Scientist: The target is a DUF2442 domain-containing protein from unclassified Massilia, possibly just one domain of it: MIGIFLKSAKVTSINSYGFWIQCGEEELYLPFVEFPWFEHATVPQICKVRYVSSTRLYWPDLDLDFTLESLRNPVASPNSTFHYDC

The starting design is a minibinder of 93 residues: SNKELIEELLKEIEESLKELEDRIEEIIKKYPKAKERLEKIRKVIRRVMRALEEIADKEEDGDLEELIQLLQVLESMVERYKRWLDQIVEENQ

Here is the predicted structure of the unmutated complex.
Amino acid sequence: MIGIFLKSAKVTSINSYGFWIQCGEEELYLPFVEFPWFEHATVPQICKVRYVSSTRLYWPDLDLDFTLESLRNPVASPNSTFHYDC
Amino acid sequence: SNKELIEELLKEIEESLKELEDRIEEIIKKYPKAKERLEKIRKVIRRVMRALEEIADKEEDGDLEELIQLLQVLESMVERYKRWLDQIVEENQ
Repeated sequence: MIGIFLKSAKVTSINSYGFWIQCGEEELYLPFVEFPWFEHATVPQICKVRYVSSTRLYWPDLDLDFTLESLRNPVASPNSTFHYDC
Repeated sequence: SNKELIEELLKEIEESLKELEDRIEEIIKKYPKAKERLEKIRKVIRRVMRALEEIADKEEDGDLEELIQLLQVLESMVERYKRWLDQIVEENQ
């Protein structure tokens, strides 16, 4: 019952330039200019997100996997398991 | 006005991104071992600069308040990248 992954990830709003995501108690803004994989995604695709570990989020309909560190600093994080094409 | 604030933020961010790009080139020359990491940052910087040029050219798109929020987030991004460059230099001296 008490699981390792009690955290939740929820997209809280989407606007013309990006979207807000709540990761536990932290809220992050992900601008499309830094995360182009979401730029042409649909609202259902962006909103369907879950933890796959305590430090990693996954968007199954987009097949995108990001560490929380890569969401905060997508280029400068040396521990990212996802390398986006820029 | 919101338009004046947007123009000021765009100018400041673009200037800061160009300075970061120049600084990256200087660091790569001095510390070639950091080239792979720095090229990743440079690619993001160039993509952001191109996107900002498109925003500036159109001016008529979107909610101006949302654009101001984006530009303020990008100011924070610039400050993070400056600190990352400082750390890379310190690691290599």

Where do they meet?

Colleague: The binder's second and third helices lie across a target surface that includes Asn15, Tyr17 and Tyr29, the stretch from Pro31 to Pro36, and residues around Val75. All the structures and binding effects here come from computational prediction, with no laboratory measurement behind them.

Scientist: Each candidate mutates the incumbent, the best binder so far, and is compared with it. What does Glu66Trp do?

Colleague: It is predicted to weaken binding, so the starting design stays. Glu66, on helix 3, rests against the target's Asn15 and Tyr17. With tryptophan there is no reliable placement of the binder, so I can only suggest that a bulky ring suits this partly polar spot poorly.

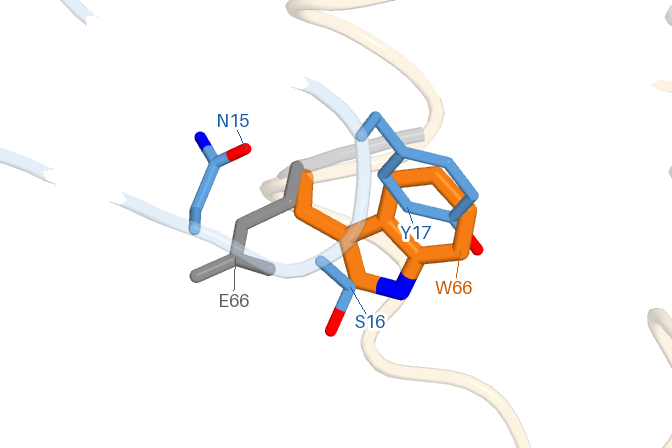
Glu66Trp laid onto the incumbent's pose near target Asn15, Ser16 and Tyr17, with the old side chain gray, the new one orange and target residues blue. Dashes in these pictures mark polar contacts in a single prediction; the discussion ignores those that don't recur across predictions.

Scientist: And Trp84Phe, further along that helix?

Colleague: Predicted affinity is higher, and this becomes the incumbent. Tryptophan packs against target Ala76, whereas phenylalanine only grazes Val75 and Ala76. The contacts don't explain the gain, though a smaller ring may fit more easily beside these small nonpolar residues.

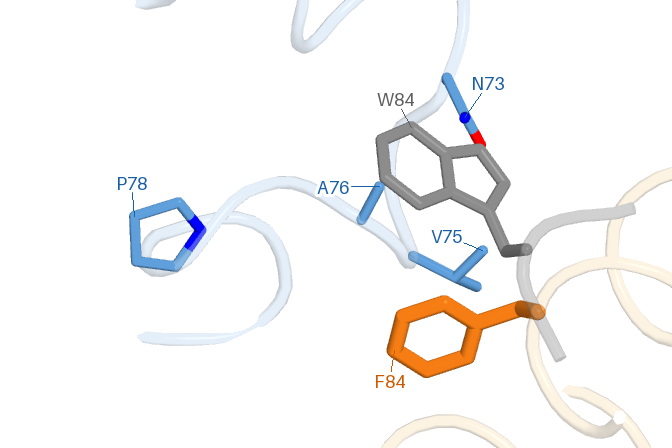
Trp84Phe beside target Asn73, Val75, Ala76 and Pro78.

Scientist: What about Tyr81Asn?

Colleague: That candidate is expected to be a much weaker binder and is set aside. Tyr81, on helix 3, hydrogen-bonds to target Glu34 while lying against Val75. The mutant's pose is uncertain, but asparagine is probably too short and polar to do both jobs.

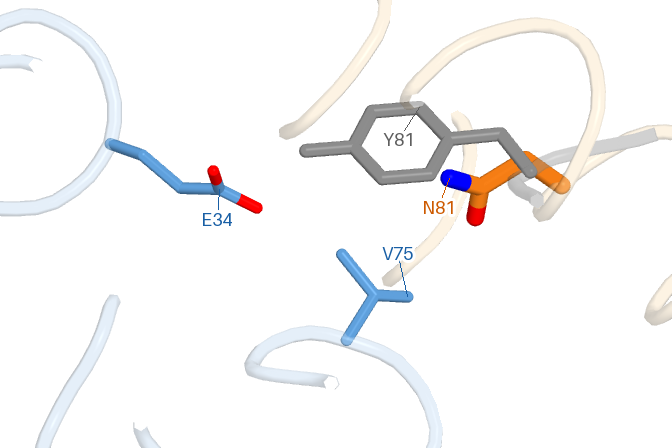
Tyr81Asn with target Glu34 and Val75.

Scientist: How does its neighbor respond to Arg80Tyr?

Colleague: Predicted affinity is far lower, so arginine stays. In the incumbent it forms a salt bridge with target Glu34. Tyrosine cannot make that bridge and its large, rigid ring may be awkward here, but without a dependable pose the cause remains open.

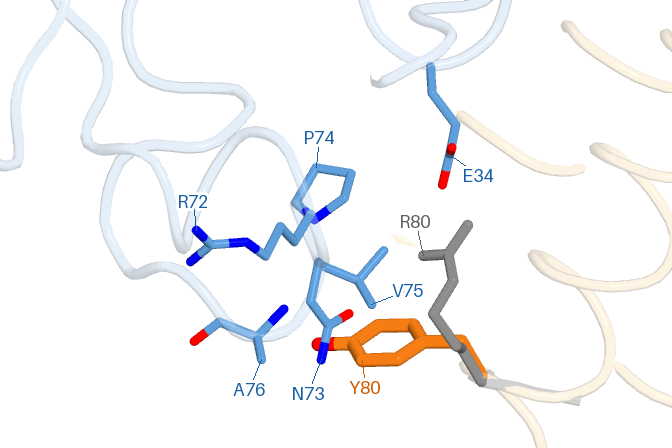
Arg80Tyr laid onto the incumbent's pose near target Glu34, Arg72 and Asn73.

Scientist: What happens with Asp63Tyr?

Colleague: Predicted binding is essentially unchanged, and the mutation is not adopted. Neither side chain at this loop position touches the target consistently. The binder's Arg47 stops packing against target Val33, with no evident cost.

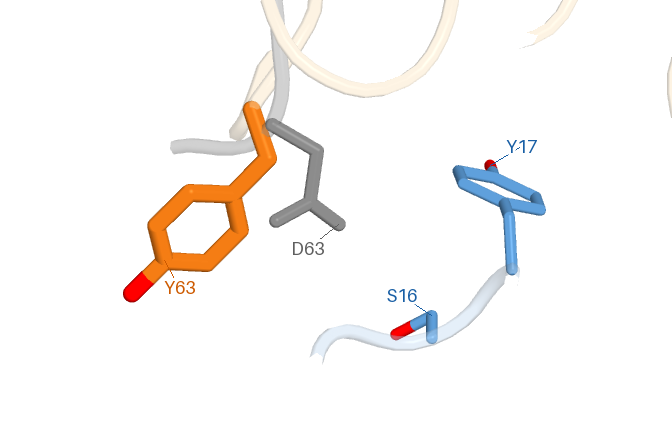
Asp63Tyr with target Ser16 and Tyr17.

Scientist: Suppose Arg47Met, Glu66Ser, Leu70Gly and Arg80Met come together?

Colleague: The combination is predicted to bind far worse and is discarded. In the incumbent, Arg47 on helix 2 hydrogen-bonds to the backbone of target Val33 and packs against Val33 and Pro36. Glu66 and Leu70 both meet target Tyr17, and Arg80 pairs with target Glu34. The replacements remove charges and packing surface, and glycine tends to destabilize helices. No trustworthy pose emerges, and no single mutation can be blamed.

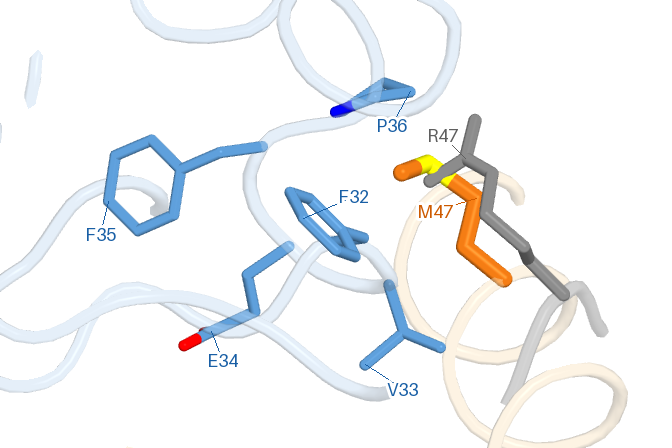
Arg47Met laid onto the incumbent's pose near target Val33, Glu34 and Pro36.

Scientist: What does Lys40Phe do on helix 2?

Colleague: It is predicted to strengthen binding, making it the new incumbent. Lysine's salt bridge to target Asp85 gives way to a ring nestled against target Glu34, Pro74 and Val75. The binder's Phe84 also settles onto Val75. Covering that largely nonpolar patch is plausibly worth more than the ion pair, which has to compete with water.

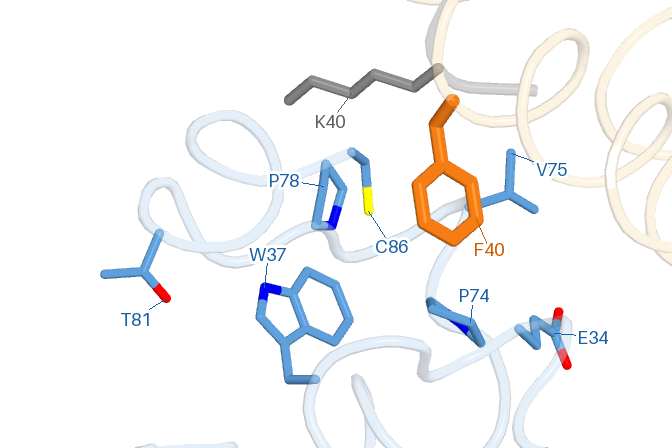
Lys40Phe among target Glu34, Trp37, Pro74 and Val75.

Scientist: And Phe84Met?

Colleague: This candidate is expected to be a weaker binder, so phenylalanine remains. Methionine still reaches target Val75 and Ala76. Elsewhere, the binder's Ile41 loses target Val75 and its Val44 loses target Glu34, while Phe40 gains target Tyr84 and Ile55 gains target Tyr17. A compact, rigid ring may support the surrounding packing better than a flexible chain.

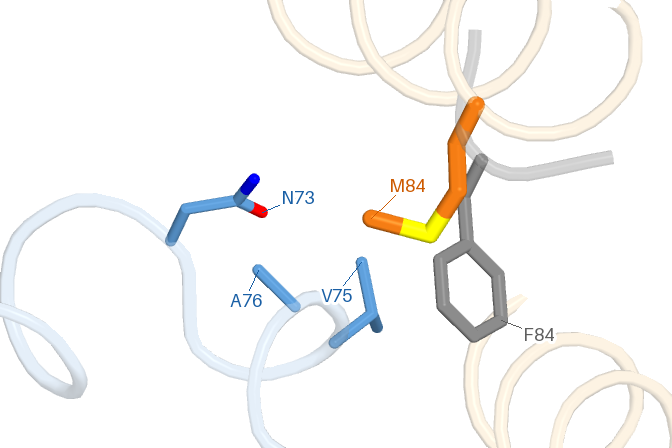
Phe84Met beside target Asn73, Val75 and Ala76.

Scientist: How about Lys43Ala, Gln69Ala, Leu70Phe and Leu74Pro as a set?

Colleague: Predicted affinity is much lower, and the set is dropped. Position 43 loses its hydrogen bond to the backbone of target Cys86. Position 69 loses one to target Trp20, which alanine merely brushes. Phe70 keeps leucine's contact with target Tyr17, but Pro74 gives up a faint touch on target Val33. The binder's Phe40 and Leu67 also lose contacts. Proline in the middle of helix 3 is a natural suspect, since it breaks the backbone hydrogen bonding, though its effect isn't isolated.

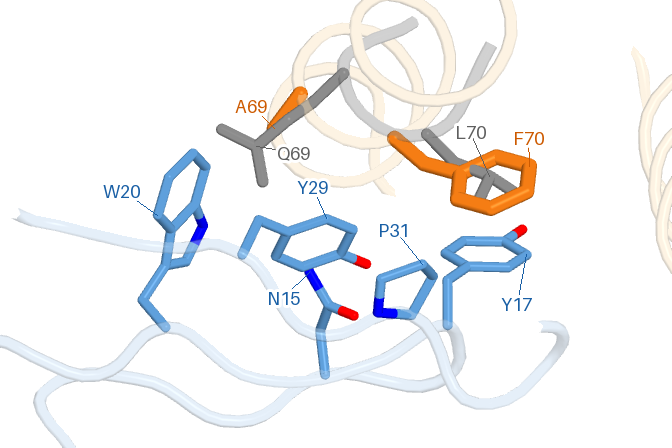
Leu70Phe and Gln69Ala near target Tyr17, Trp20 and Tyr29.

Scientist: What comes of Met77Tyr?

Colleague: It is predicted to weaken binding greatly, so methionine stays. Met77, on helix 3, lies against target Glu34, and tyrosine adds target Pro31 and Pro74. However, the binder's Arg80 trades its Glu34 salt bridge for a bond to the target's Arg72 backbone, Phe40 leaves target Pro74, and Val44 leaves Glu34. The ring seems to make its contacts by crowding out its neighbors.

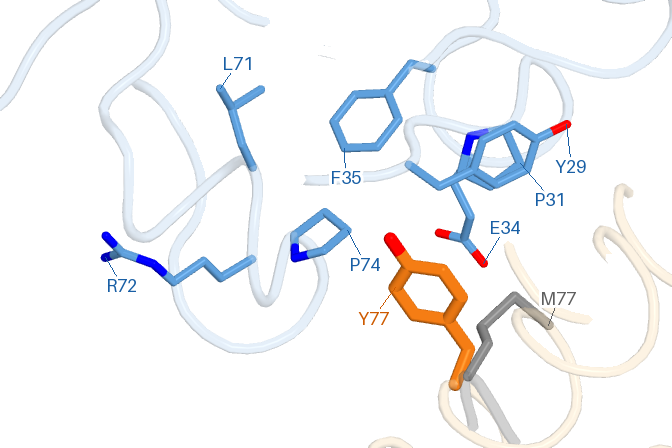
Met77Tyr among target Pro31, Glu34 and Pro74.

Scientist: Does Leu9Ile, on helix 1, matter?

Colleague: Predicted affinity stays about level, and the incumbent stands. Neither residue engages the target. The binder's Phe40 and Arg47 pick up contacts with target Tyr84, without a discernible benefit.

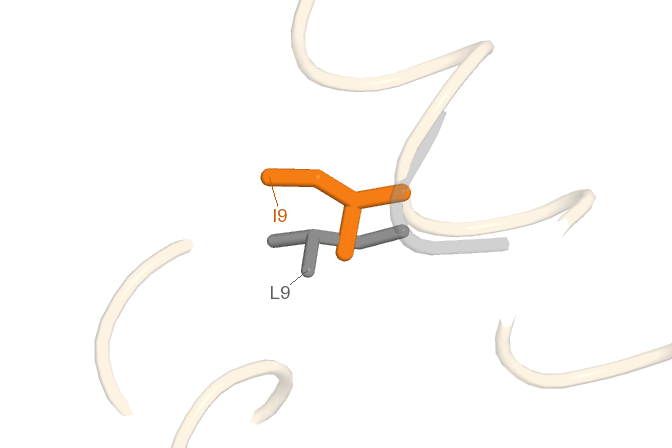
Leu9Ile, with no target residue close enough to be drawn.

Scientist: And Lys43Asp?

Colleague: The candidate is predicted to bind worse and is not kept. Lysine, on helix 2, donates a hydrogen bond to the backbone of Cys86, the last residue of the target sequence. Aspartate, like the earlier alanine, makes no lasting contact. It cannot donate that bond, and its negative charge may be unwelcome near the target's acidic end.

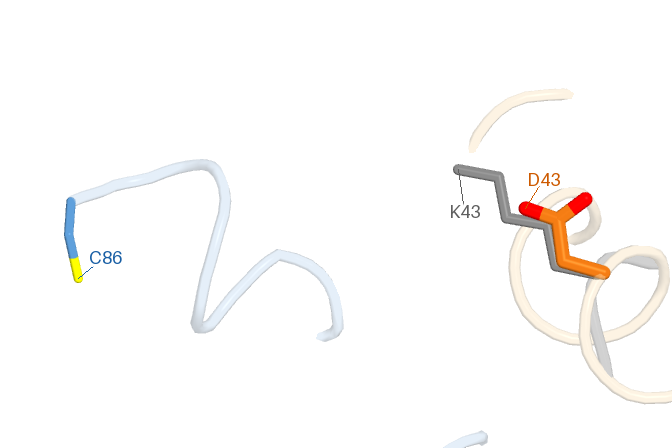
Lys43Asp beside target Cys86.

Scientist: What about Ile27Gly?

Colleague: Predicted affinity is lower, so isoleucine stays. This helix 1 position has no stable target contact either way. The binder's Arg37 and Ile55 actually gain contacts, with target Pro78 and Tyr17 respectively, so the interface offers no explanation. Glycine may loosen the helix or its packing within the binder.

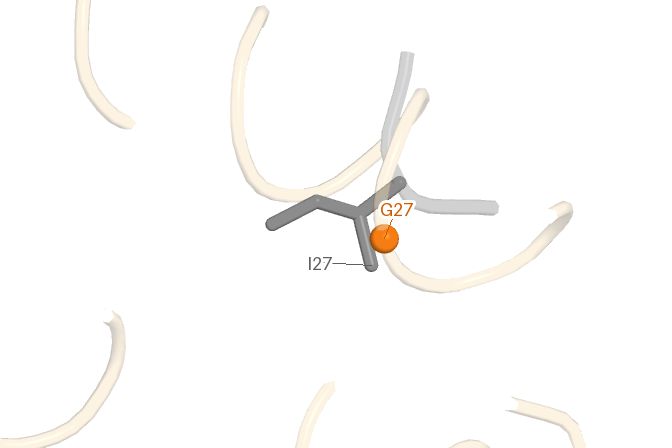
Ile27Gly, with no target residue near enough to show.

Scientist: What does Leu70Phe do by itself?

Colleague: Alone, it is expected to give a stronger binder, and it takes over as incumbent. Both side chains pack against target Tyr17, but phenylalanine offers a broader aromatic surface, which probably suits the tyrosine ring. The earlier set containing it thus appears to have suffered from its other mutations or their combination.

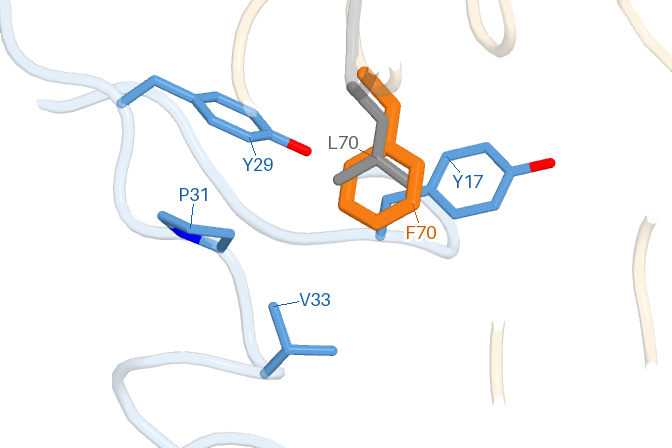
Leu70Phe near target Tyr17, Tyr29, Pro31 and Val33.

Scientist: How do Leu10Val, Leu67Met, Val73Ile and Arg80His fare together?

Colleague: They are predicted to strengthen binding, and all four carry forward. Val10, like the leucine before it, is away from the interface. Met67 keeps the contact with target Tyr17, and Ile73 the one with target Tyr29. His80 exchanges the salt bridge to target Glu34 for a hydrogen bond to target Asn73. The binder's Glu66 also gains a bond to the target's Ser16 backbone and packing on Tyr17, and Val44 reaches target Val33. The credit can't be divided, but the salt bridge is evidently dispensable in this setting.

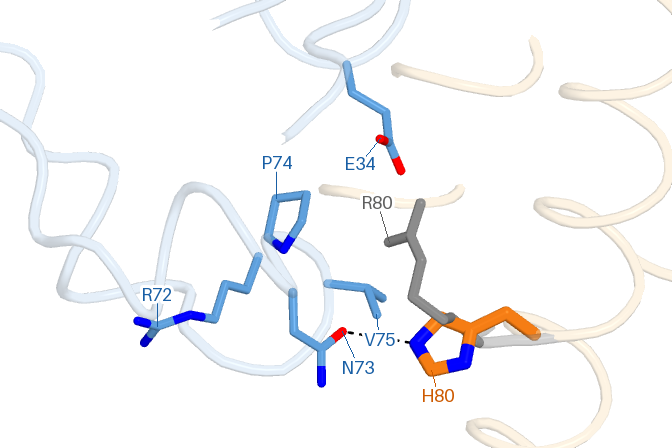
Arg80His near target Glu34, Arg72 and Asn73.

Scientist: And Ile55Val, Met67Leu, Phe70Ser and Tyr81His in one candidate?

Colleague: It is expected to be a far weaker binder, leaving the incumbent in place. The binder's Ile55, Met67 and Phe70 all gather around target Tyr17, while Tyr81 spans target Glu34 and Val75. The mutant cannot be placed with confidence. Thinning the nonpolar cover on Tyr17 while shortening residue 81 may undermine both patches, but the separate effects are unknown.

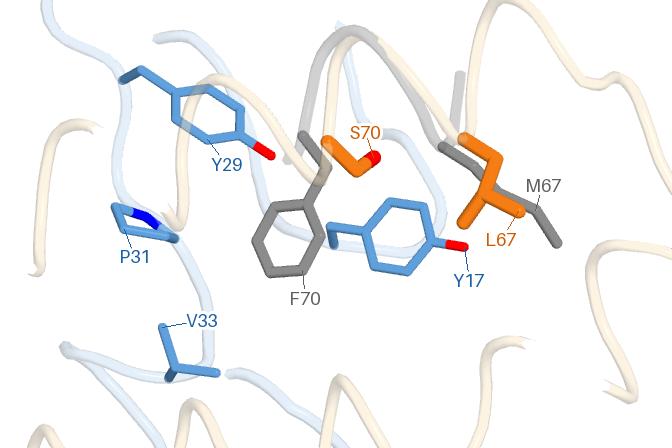
Phe70Ser and Met67Leu laid onto the incumbent's pose near target Tyr17, Tyr29 and Val33.

Scientist: What is the effect of Ala51Val?

Colleague: There is no appreciable change in predicted affinity, so alanine is retained. On helix 2 it just skims target Val33, whereas valine packs against target Tyr17. That ring already has several partners, and another may add little.

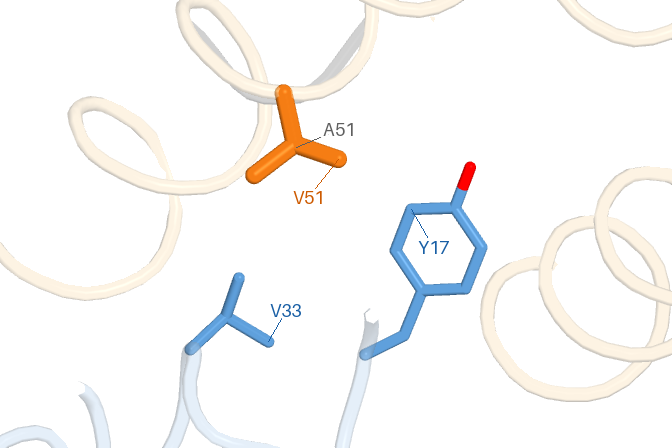
Ala51Val with target Tyr17 and Val33.

Scientist: And Arg37Gln, on the same helix?

Colleague: It is predicted to bind about equally well and is not carried forward. Arginine has no persistent partner on the target, and glutamine rests against target Pro78. That peripheral contact seems to count for little.

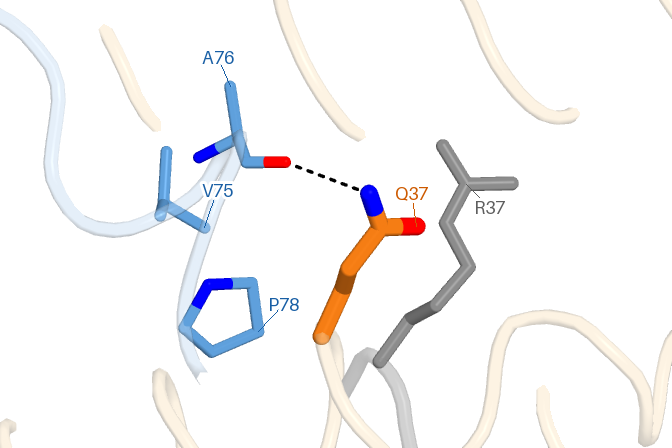
Arg37Gln near target Val75, Ala76 and Pro78.

Scientist: What happens with Tyr81Lys?

Colleague: Predicted affinity is far lower, and tyrosine stays. Lysine forms a salt bridge with target Glu34 and a hydrogen bond to the target's Pro74 backbone, but gives up the packing on Val75. The binder's Phe40, Ile41 and Val44 also lose their respective contacts with target Glu34, Val75 and Val33. Taken with the asparagine result, this suggests that polar bonding cannot replace the tyrosine ring, which may organize the packing around it.

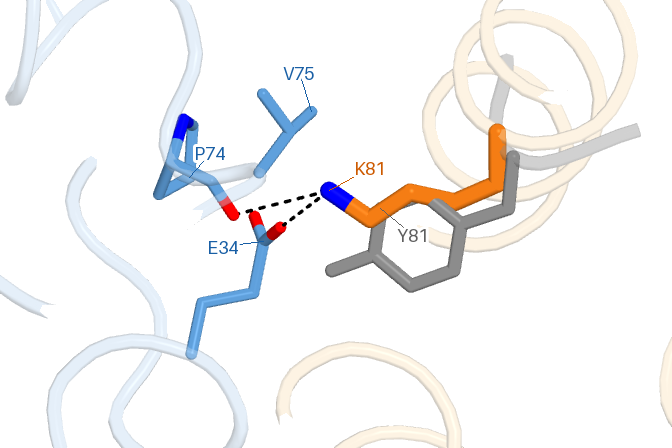
Tyr81Lys with target Glu34, Pro74 and Val75.

Scientist: Which design comes out best overall?

Colleague: The one carrying Leu10Val, Lys40Phe, Leu67Met, Leu70Phe, Val73Ile, Arg80His and Trp84Phe. It is predicted to bind far better than the starting design, with a confidently modelled interface. Its sequence is: SNKELIEELVKEIEESLKELEDRIEEIIKKYPKAKERLEFIRKVIRRVMRALEEIADKEEDGDLEEMIQFLQILESMVEHYKRFLDQIVEENQ

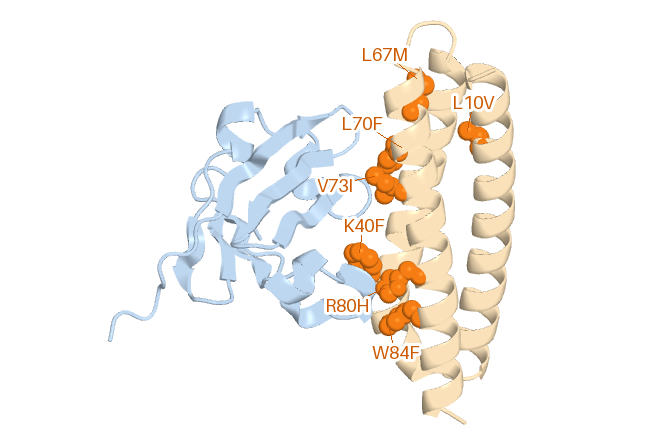
The whole final complex, with the target pale blue, the binder pale orange and side chains that differ from the start as orange spheres.

Scientist: So what does this target want from a binder?

Colleague: The predictions favor well-fitted nonpolar cover on two patches. Around target Val75, that means phenylalanine at binder positions 40 and 84, supported by Ile41, and tyrosine at 81, which both packs and hydrogen-bonds to target Glu34. Around target Tyr17, it means phenylalanine at 70, with Ile55 and Met67 alongside. Between the patches, the binder's Val44 and Val48 cover target Val33, Ile73 meets target Tyr29, and flexible Met77 fits against target Pro31, Val33 and Glu34.

Polar side chains appear useful where they have a specific partner: binder Arg47 with the target's Val33 backbone, Glu66 with target Ser16, and His80 with target Asn73. Lysine is also preferred to aspartate at 43. The support for Met67, Ile73 and His80 comes only from their joint introduction.

The predictions argue against tryptophan at 66, tyrosine at 77 or 80, methionine at 84, and asparagine or lysine at 81. Glycine or proline within the helices also looks risky, and an added contact is no reason to keep a side chain that disrupts the packing around it.